A leucine sits on a loop of the target, a bacterial DUF5615 domain-containing protein, offering a hydrophobic foothold amid polar and positively charged side chains. An 88-residue minibinder was edited against this surface. The structures and binding effects described here may be plausible, but all were computed and none measured.

Target sequence: MKFLVDENVRKEVIEFLESSGYEVLLVPPGAEDEEIAQIAKETKSIILTHDQHFANILAYPPQEFSGIIRIKIHPPKAEDITAALHNLLNKLSYEEINKRLIVLEKDGFRIR

Starting binder sequence: NMPPIKPSQVSPELRRRMRALIRRTYERHDGRIRDARELLIAMYDDYEDPHDALYDALVAEMNLPVEDAVPQFTRVLLDLAEEFLAEQ

Structure prediction before any mutation:
Amino acid sequence: MKFLVDENVRKEVIEFLESSGYEVLLVPPGAEDEEIAQIAKETKSIILTHDQHFANILAYPPQEFSGIIRIKIHPPKAEDITAALHNLLNKLSYEEINKRLIVLEKDGFRIR
Amino acid sequence: NMPPIKPSQVSPELRRRMRALIRRTYERHDGRIRDARELLIAMYDDYEDPHDALYDALVAEMNLPVEDAVPQFTRVLLDLAEEFLAEQ
């Protein structure tokens, strides 16, 4: 699995993914949402983002992507995000993430 | 693969809730958004939690399989938004 992470994702979360054996791609600094979406499609990476707009199914139809994980955890503590991601990735395979929107919450996740 | 759900197949109560959120979004933008797709994009961005409650309600009411839920919800909302805008 490859993850495309935007500039707002904490370094500790990136380190967790890398230490878990996943490839992490960094969004170019200052990239617009449409550029991020195009990179995700070209690289077949899972978008990991705090941006609510990526969870807009009309703007970013999940079927066009290899997965979108919208982080909806407030406050966005790295340990809470890492724990939620760990739980998600233990329960879902890539095939279950592909073409889905997943809303990541402190105590679980919702699949769309 | 389900056939497209028409707004008339949605319960009157849920249809009313969907229309109300569409109207609320339209009014929030001073009637400037005249395209159904643009209106629904704005609706989600303005009202994420109410929007998601409508999604969950449709899934539950129609017992939608996961693979059909997003396309069916989107189609119902687009049809309702088009009807709403035509009335304005």

That leucine was target L58, in a loop running from N56 to A59. At the outset, the binder's second helix lay against this loop and the nearby helical residues Q52, H53 and A55. Its third helix faced target R70, K72, R110 and R112, and its fourth reached target I57, L58 and R100. Each round edited the current lead, initially the starting binder.

## Round 1: E48S+D52Q

Binder E48 lay against target Q52 and formed a salt bridge with R70, while binder D52 paired with target R110 and R112. By the model's reckoning, E48S+D52Q was a far weaker binder than the current lead. It could not be placed reliably on the target. Removing negative charges opposite the arginines was the likely cause, though the edits could not be separated.

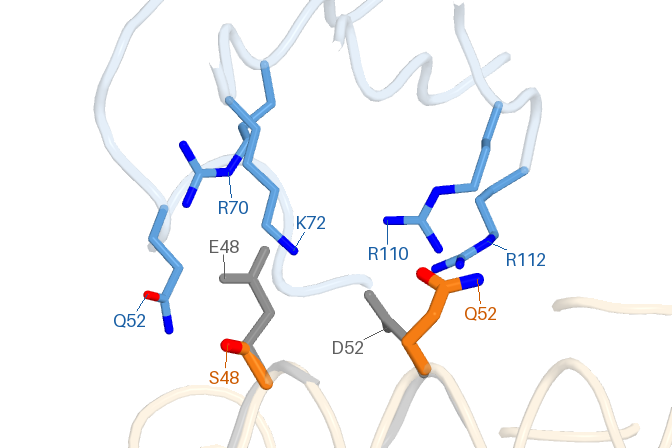
E48S+D52Q laid onto the earlier design's pose near target Q52, R70, R110 and R112, with old side chains gray, new ones orange and target residues blue. Only one of the repeated predictions is pictured each time, with dashes for its possible hydrogen bonds; only those that persist from model to model count as bonds in the text.

## Round 2: Y44E+D56N

Binder Y44 rested on target Q52, A55 and N56, hydrogen-bonding to the A55 backbone; binder D56 paired with target R112. For Y44E+D56N, predicted binding held steady, and the lead was unchanged. The glutamate touched target N56 and bonded to the I57 backbone, while the asparagine found no lasting partner. The new bond may have offset the losses.

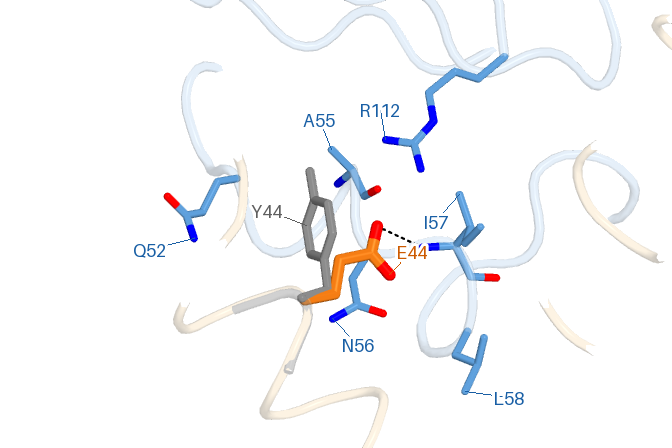
Y44E beside target Q52, A55, N56 and I57.

## Round 3: I41F+V66Y

Binder I41 touched target L58, and the backbones of I41 and V66 hydrogen-bonded to target N56 and R100, respectively. The variant's predicted affinity probably sank below the current lead's. F41 reached target L58 and A59, and Y66 leaned on R100, but both backbone bonds vanished, along with neighboring packing on target L58 and Q52. The larger rings may have nudged the helices out of place.

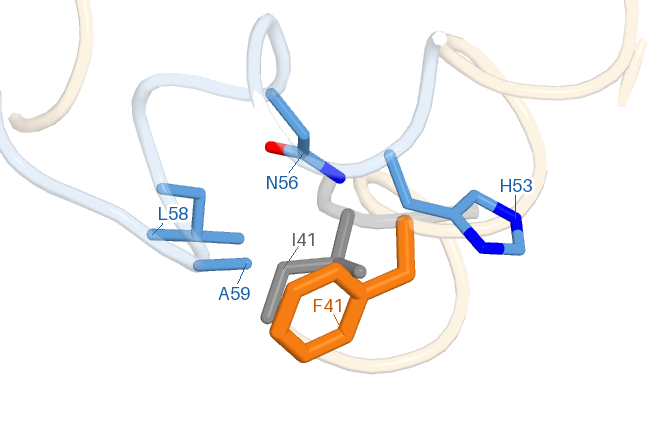
I41F beside target N56, L58 and A59.

## Round 4: H51F+P71Q

Neither binder H51, in the third helix, nor P71, in the fourth, had a lasting target contact. The model rated H51F+P71Q a stronger binder, and it became the current lead. F51 settled against target I57 and L58, although binder R37 and T74 loosened from L58 and V66 lost its bond to target R100. Covering hydrophobic side chains with a phenyl ring plausibly helped. Q71 made no steady contact, but replacing proline could have steadied its helix, so credit remained undivided.

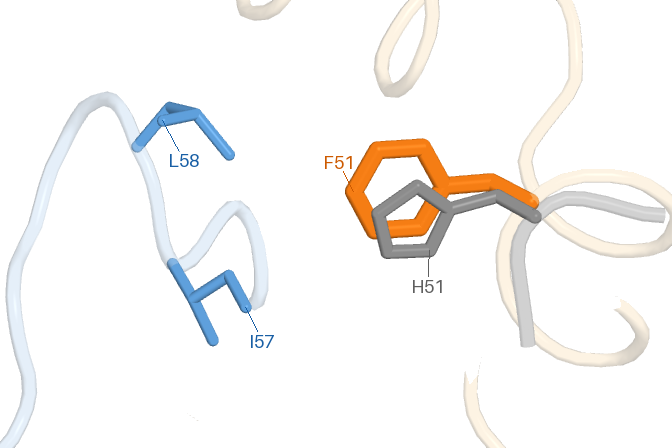
H51F beside target I57 and L58.

## Round 5: Y44F

Binder Y44 now lay on target Q52, A55 and N56, hydrogen-bonding only through its own backbone, to Q52. For Y44F, predicted binding was higher, and the edit joined the current lead. The ring kept its packing partners without the backbone bond. Elsewhere, binder E48 gained a hydrogen bond to target Q52, binder D52 a salt bridge to R110, and F73 a contact with I57. Shedding a hydroxyl with no steady target partner may have let the interface seat better.

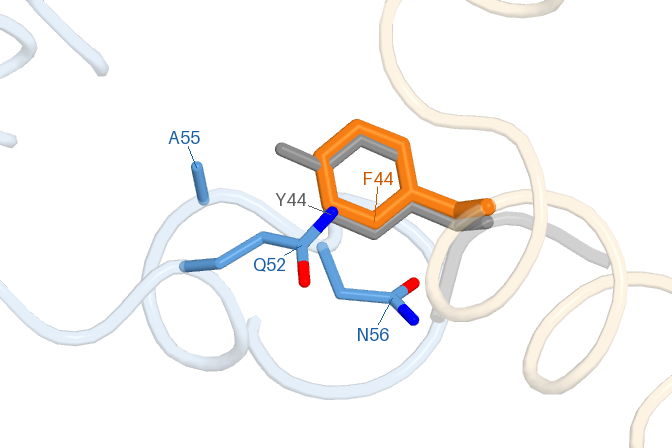
Y44F beside target Q52, A55 and N56.

## Round 6: D45N+E48Q

Binder D45 hydrogen-bonded to target H53 and N56, while E48 engaged target Q52 and R70. The computed affinity of D45N+E48Q probably fell far below the current lead's. N45 kept only the bond to N56, and Q48 merely grazed target Q52, R70 and K72. Amides preserve shape while removing charge, which suggested that one or both charges mattered.

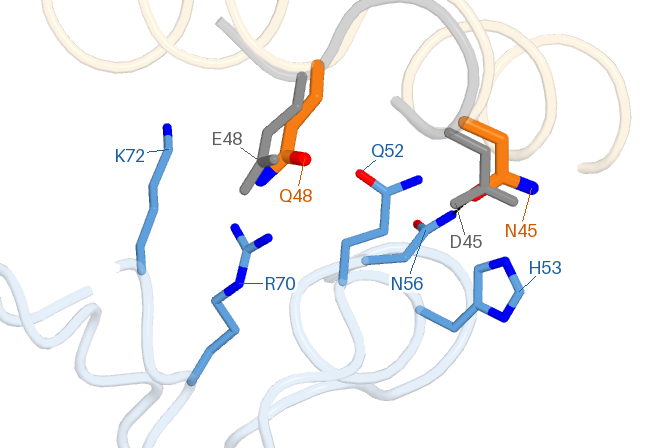
D45N+E48Q near target Q52, H53, N56 and R70.

## Round 7: F51L+E67Q

Binder F51 covered target I57 and L58, and E67, in the fourth helix, brushed target R100. By the model's reckoning, F51L+E67Q bound more weakly than the current lead. Neither new side chain held a contact, and binder F44 shifted from target Q52 and A55 toward I57 and L58. Leucine was perhaps too small to fill the ring's place.

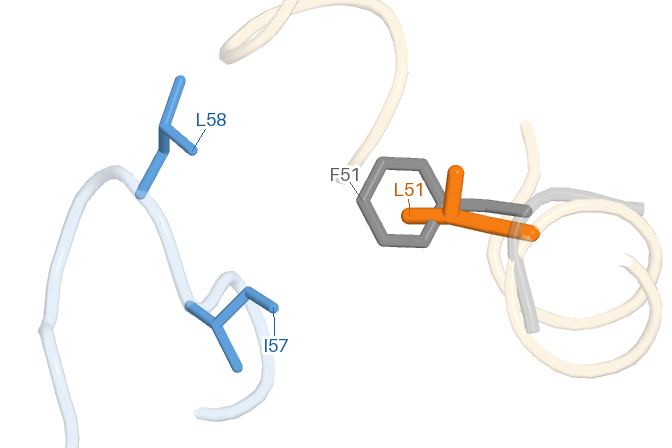
F51L beside target I57 and L58.

## Round 8: E48F

Binder E48 combined packing and a hydrogen bond at target Q52 with a salt bridge to R70. For E48F, predicted binding was far lower. The ring touched target Q52, K72 and V103, but its added surface apparently could not replace the carboxylate's polar bonds.

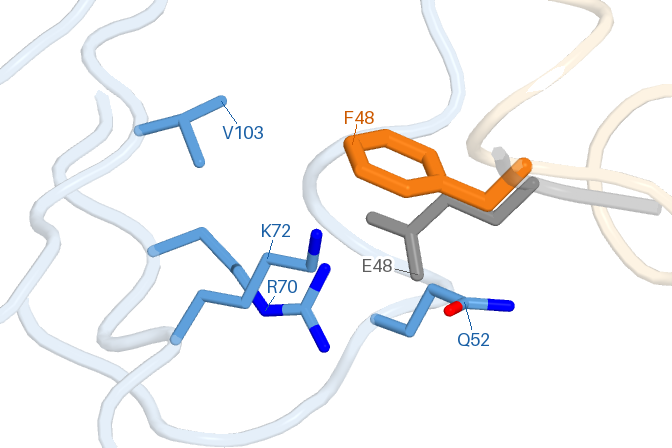
E48F among target Q52, R70, K72 and V103.

## Round 9: E67Q

Binder E67 had only a glancing contact with target R100. The E67Q variant's modelled affinity probably stayed level with that of the current lead, which was retained. Glutamine was just as loosely engaged, so the charge seemed dispensable. This pointed to F51L as the source of the loss in round 7.

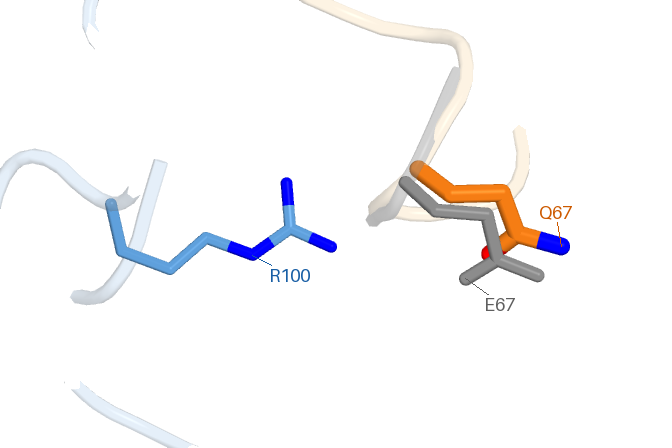
E67Q beside target R100.

## Round 10: E67N

Binder E67, on the fringe of target R100, was replaced by a shorter amide. The model judged E67N about as good a binder as the current lead, and it was not adopted. N67 hydrogen-bonded to R100, and binder D56 took over the salt bridge to target R110 from binder D52. A bond at the rim may do little more than replace one to water.

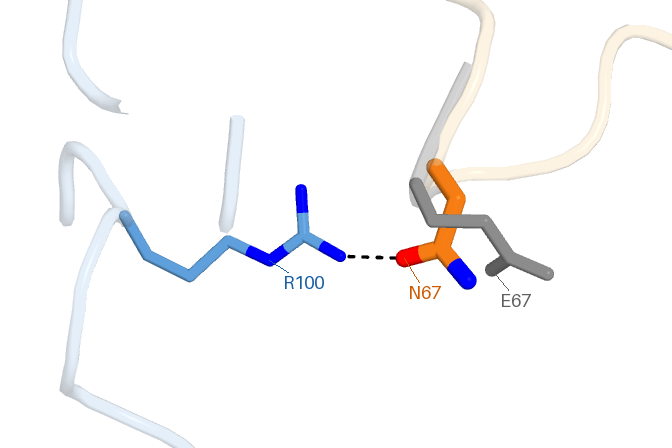
E67N beside target R100.

## Round 11: D52N+D56Y

Binder D52 and D56 formed salt bridges with target R110 and R112, respectively. For D52N+D56Y, computed binding was lower. The asparagine hydrogen-bonded to R112, while the tyrosine only skimmed the arginines. Neutral groups seemed poor substitutes for this pair of acids, although neither edit was tested alone.

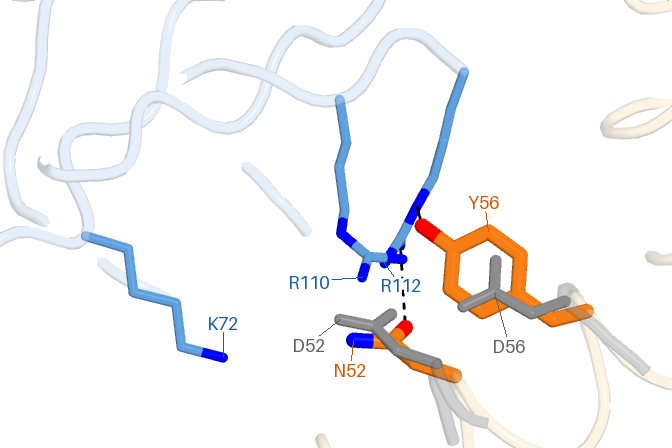
D52N+D56Y near target K72, R110 and R112.

## Round 12: I41R+E48S

Binder I41 rested on target L58 and A59 with its backbone bonded to N56; E48 held target Q52 and R70. The variant's predicted affinity probably dropped far below the current lead's. R41 scarcely reached N56, and S48 bonded to Q52 without the salt bridge. Binder D45 also lost its hydrogen bonds. Both placing a charge by the hydrophobic loop and removing one opposite R70 could have contributed.

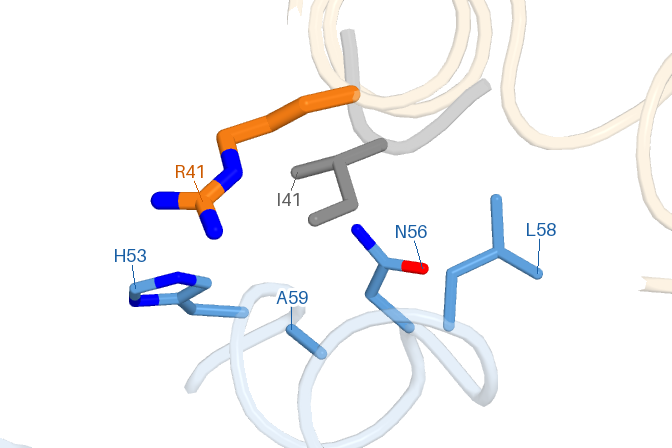
I41R near target N56, L58 and A59.

## Round 13: E48W

Binder E48, the partner of target Q52 and R70, was exchanged for tryptophan. By the model's reckoning, E48W was a much weaker binder than the current lead. The indole lay on target Q52 and A55 but left R70 unpaired, again suggesting that bulk could not stand in for charge.

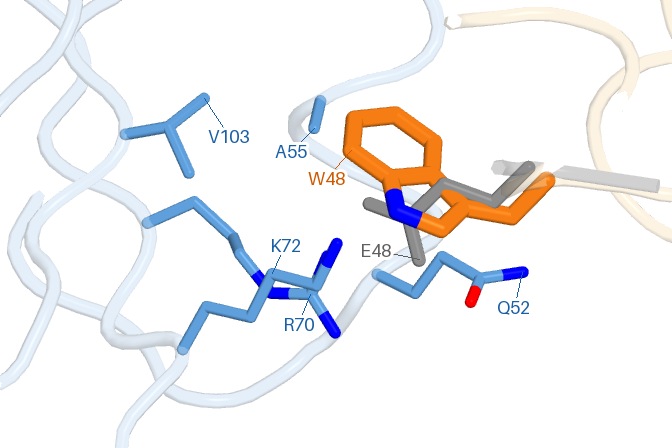
E48W among target Q52, A55 and R70.

## Round 14: R37M+D45T

Binder R37, in the second helix, grazed target L58, while D45 bonded to target H53 and N56. For R37M+D45T, predicted binding was lower. M37 settled on L58, but T45 only brushed target Q52 and N56, and binder I41 slipped off L58. The lost hydrogen bonds offered one explanation, though either edit could have been responsible.

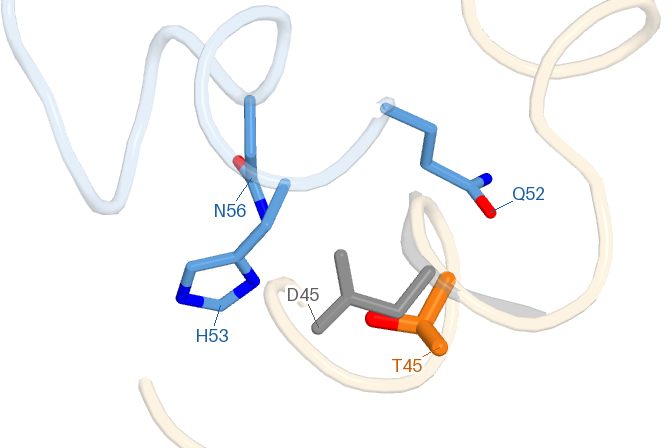
D45T near target Q52, H53 and N56.

## Round 15: R37F

Binder R37 made only slight contact with target L58. The R37F variant's computed affinity probably sank far below the current lead's. The ring did meet L58, but binder D45 lost its bond to target N56, E48 its bond to target Q52, and V70 its contact with R112. The edit may have disturbed the wider interface; the local contacts did not explain so large a loss.

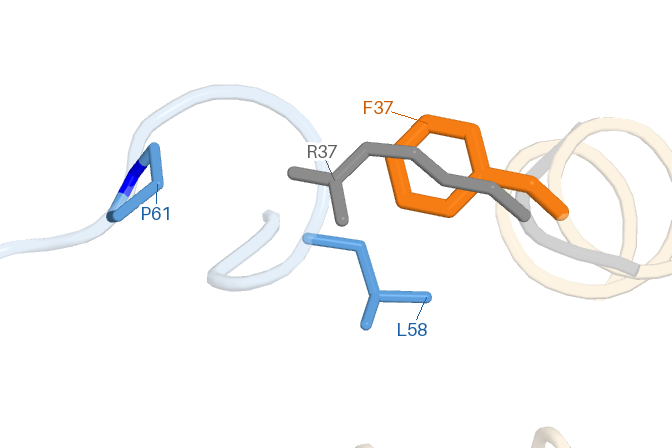
R37F near target L58 and P61.

## Round 16: E48Y+Y55E

Binder E48 engaged target Q52 and R70, and binder Y55 lay against target R112. The model made E48Y+Y55E a far weaker binder than the current lead and found no dependable arrangement for the complex. Losing E48 could have sufficed, so the effect of Y55E remained unknown.

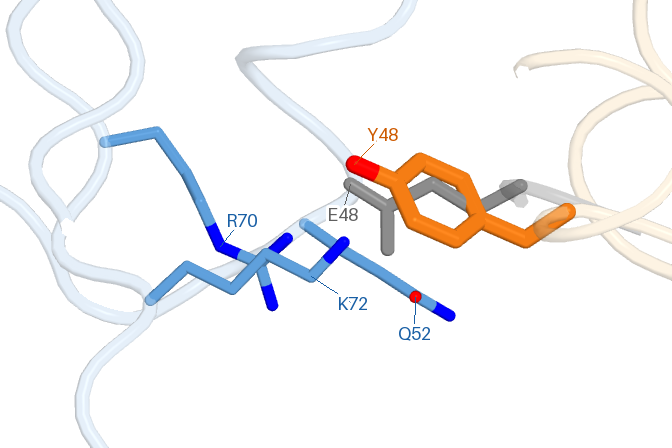
E48Y near target Q52, R70 and K72.

## Round 17: E48L

Binder E48, bonded to target Q52 and R70, gave way to a nonpolar side chain of similar size. For E48L, predicted binding was far lower. Leucine kept the packing on Q52 but neither polar bond, implying that the aromatic replacements had lacked the carboxylate rather than simply being too large.

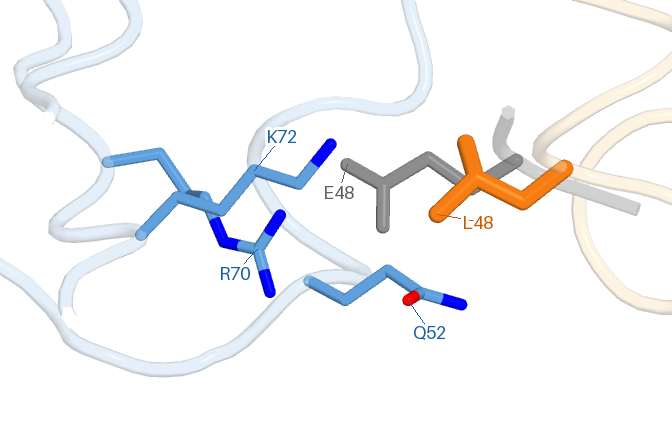
E48L near target Q52 and R70.

## Round 18: E67D

Binder E67, loosely touching target R100, was shortened with its charge intact. The E67D variant's predicted affinity probably stayed level, and the current lead stood. D67 formed a salt bridge with R100, yet, like the earlier hydrogen bond there, this peripheral pairing seemed to add little.

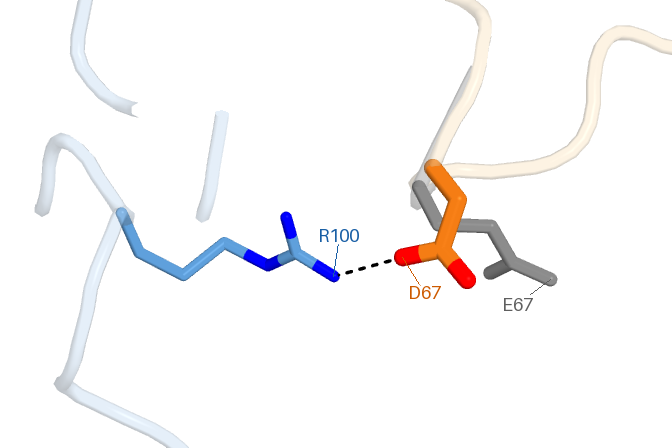
E67D beside target R100.

## Round 19: R37K+F44M

Binder R37 skimmed target L58, and F44 covered target Q52, A55 and N56. By the model's reckoning, R37K+F44M was a weaker binder than the current lead. K37 remained marginal, while M44 moved to target N56 and I57. Binder E48 lost its hydrogen bond to target Q52, and F51 left L58. A flexible chain may have supported its neighbors less well than the ring, though R37K could also have contributed.

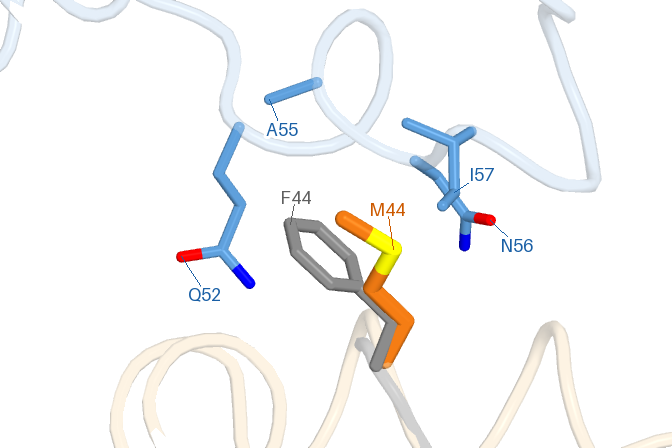
F44M near target Q52, A55, N56 and I57.

## What the target wants

The best design was the lead from round 5, carrying Y44F+H51F+P71Q, and was predicted to bind far better than the start, with a confidently modelled interface.

Final binder sequence: NMPPIKPSQVSPELRRRMRALIRRTYERHDGRIRDARELLIAMFDDYEDPFDALYDALVAEMNLPVEDAVQQFTRVLLDLAEEFLAEQ

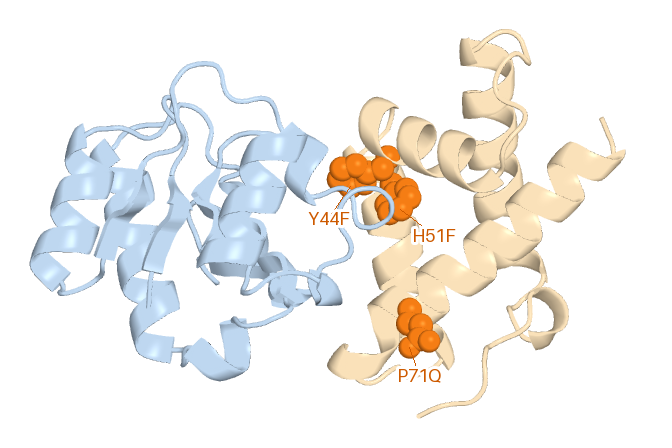
The final complex, with the target pale blue, the binder pale orange and side chains changed from the start as orange spheres.

The predictions favored hydrophobic cover for the target's I57, L58 and A59, supplied by binder L40, I41, F51, V70, F73 and T74. Phenylalanine appeared better than leucine at binder position 51, and better than tyrosine at position 44, against target Q52, A55 and N56.

Around this patch, they favored acids. The clearest case was binder E48, facing target Q52 and R70: every variant that replaced it was predicted to bind far more weakly. Paired edits gave less direct support for binder D45 at target H53 and N56, and for the binder's D52 and D56 at target R110 and R112. Binder D49 paired with target K72 but was never varied.

The predictions argued against trading those acids for neutral or hydrophobic groups, against phenylalanine at binder position 37 and, less certainly, against bulkier or charged residues at 41. Position 67 tolerated each polar replacement tried without gain. New contacts alone were a poor guide, and the favored design added nonpolar packing while keeping its charged partners in place.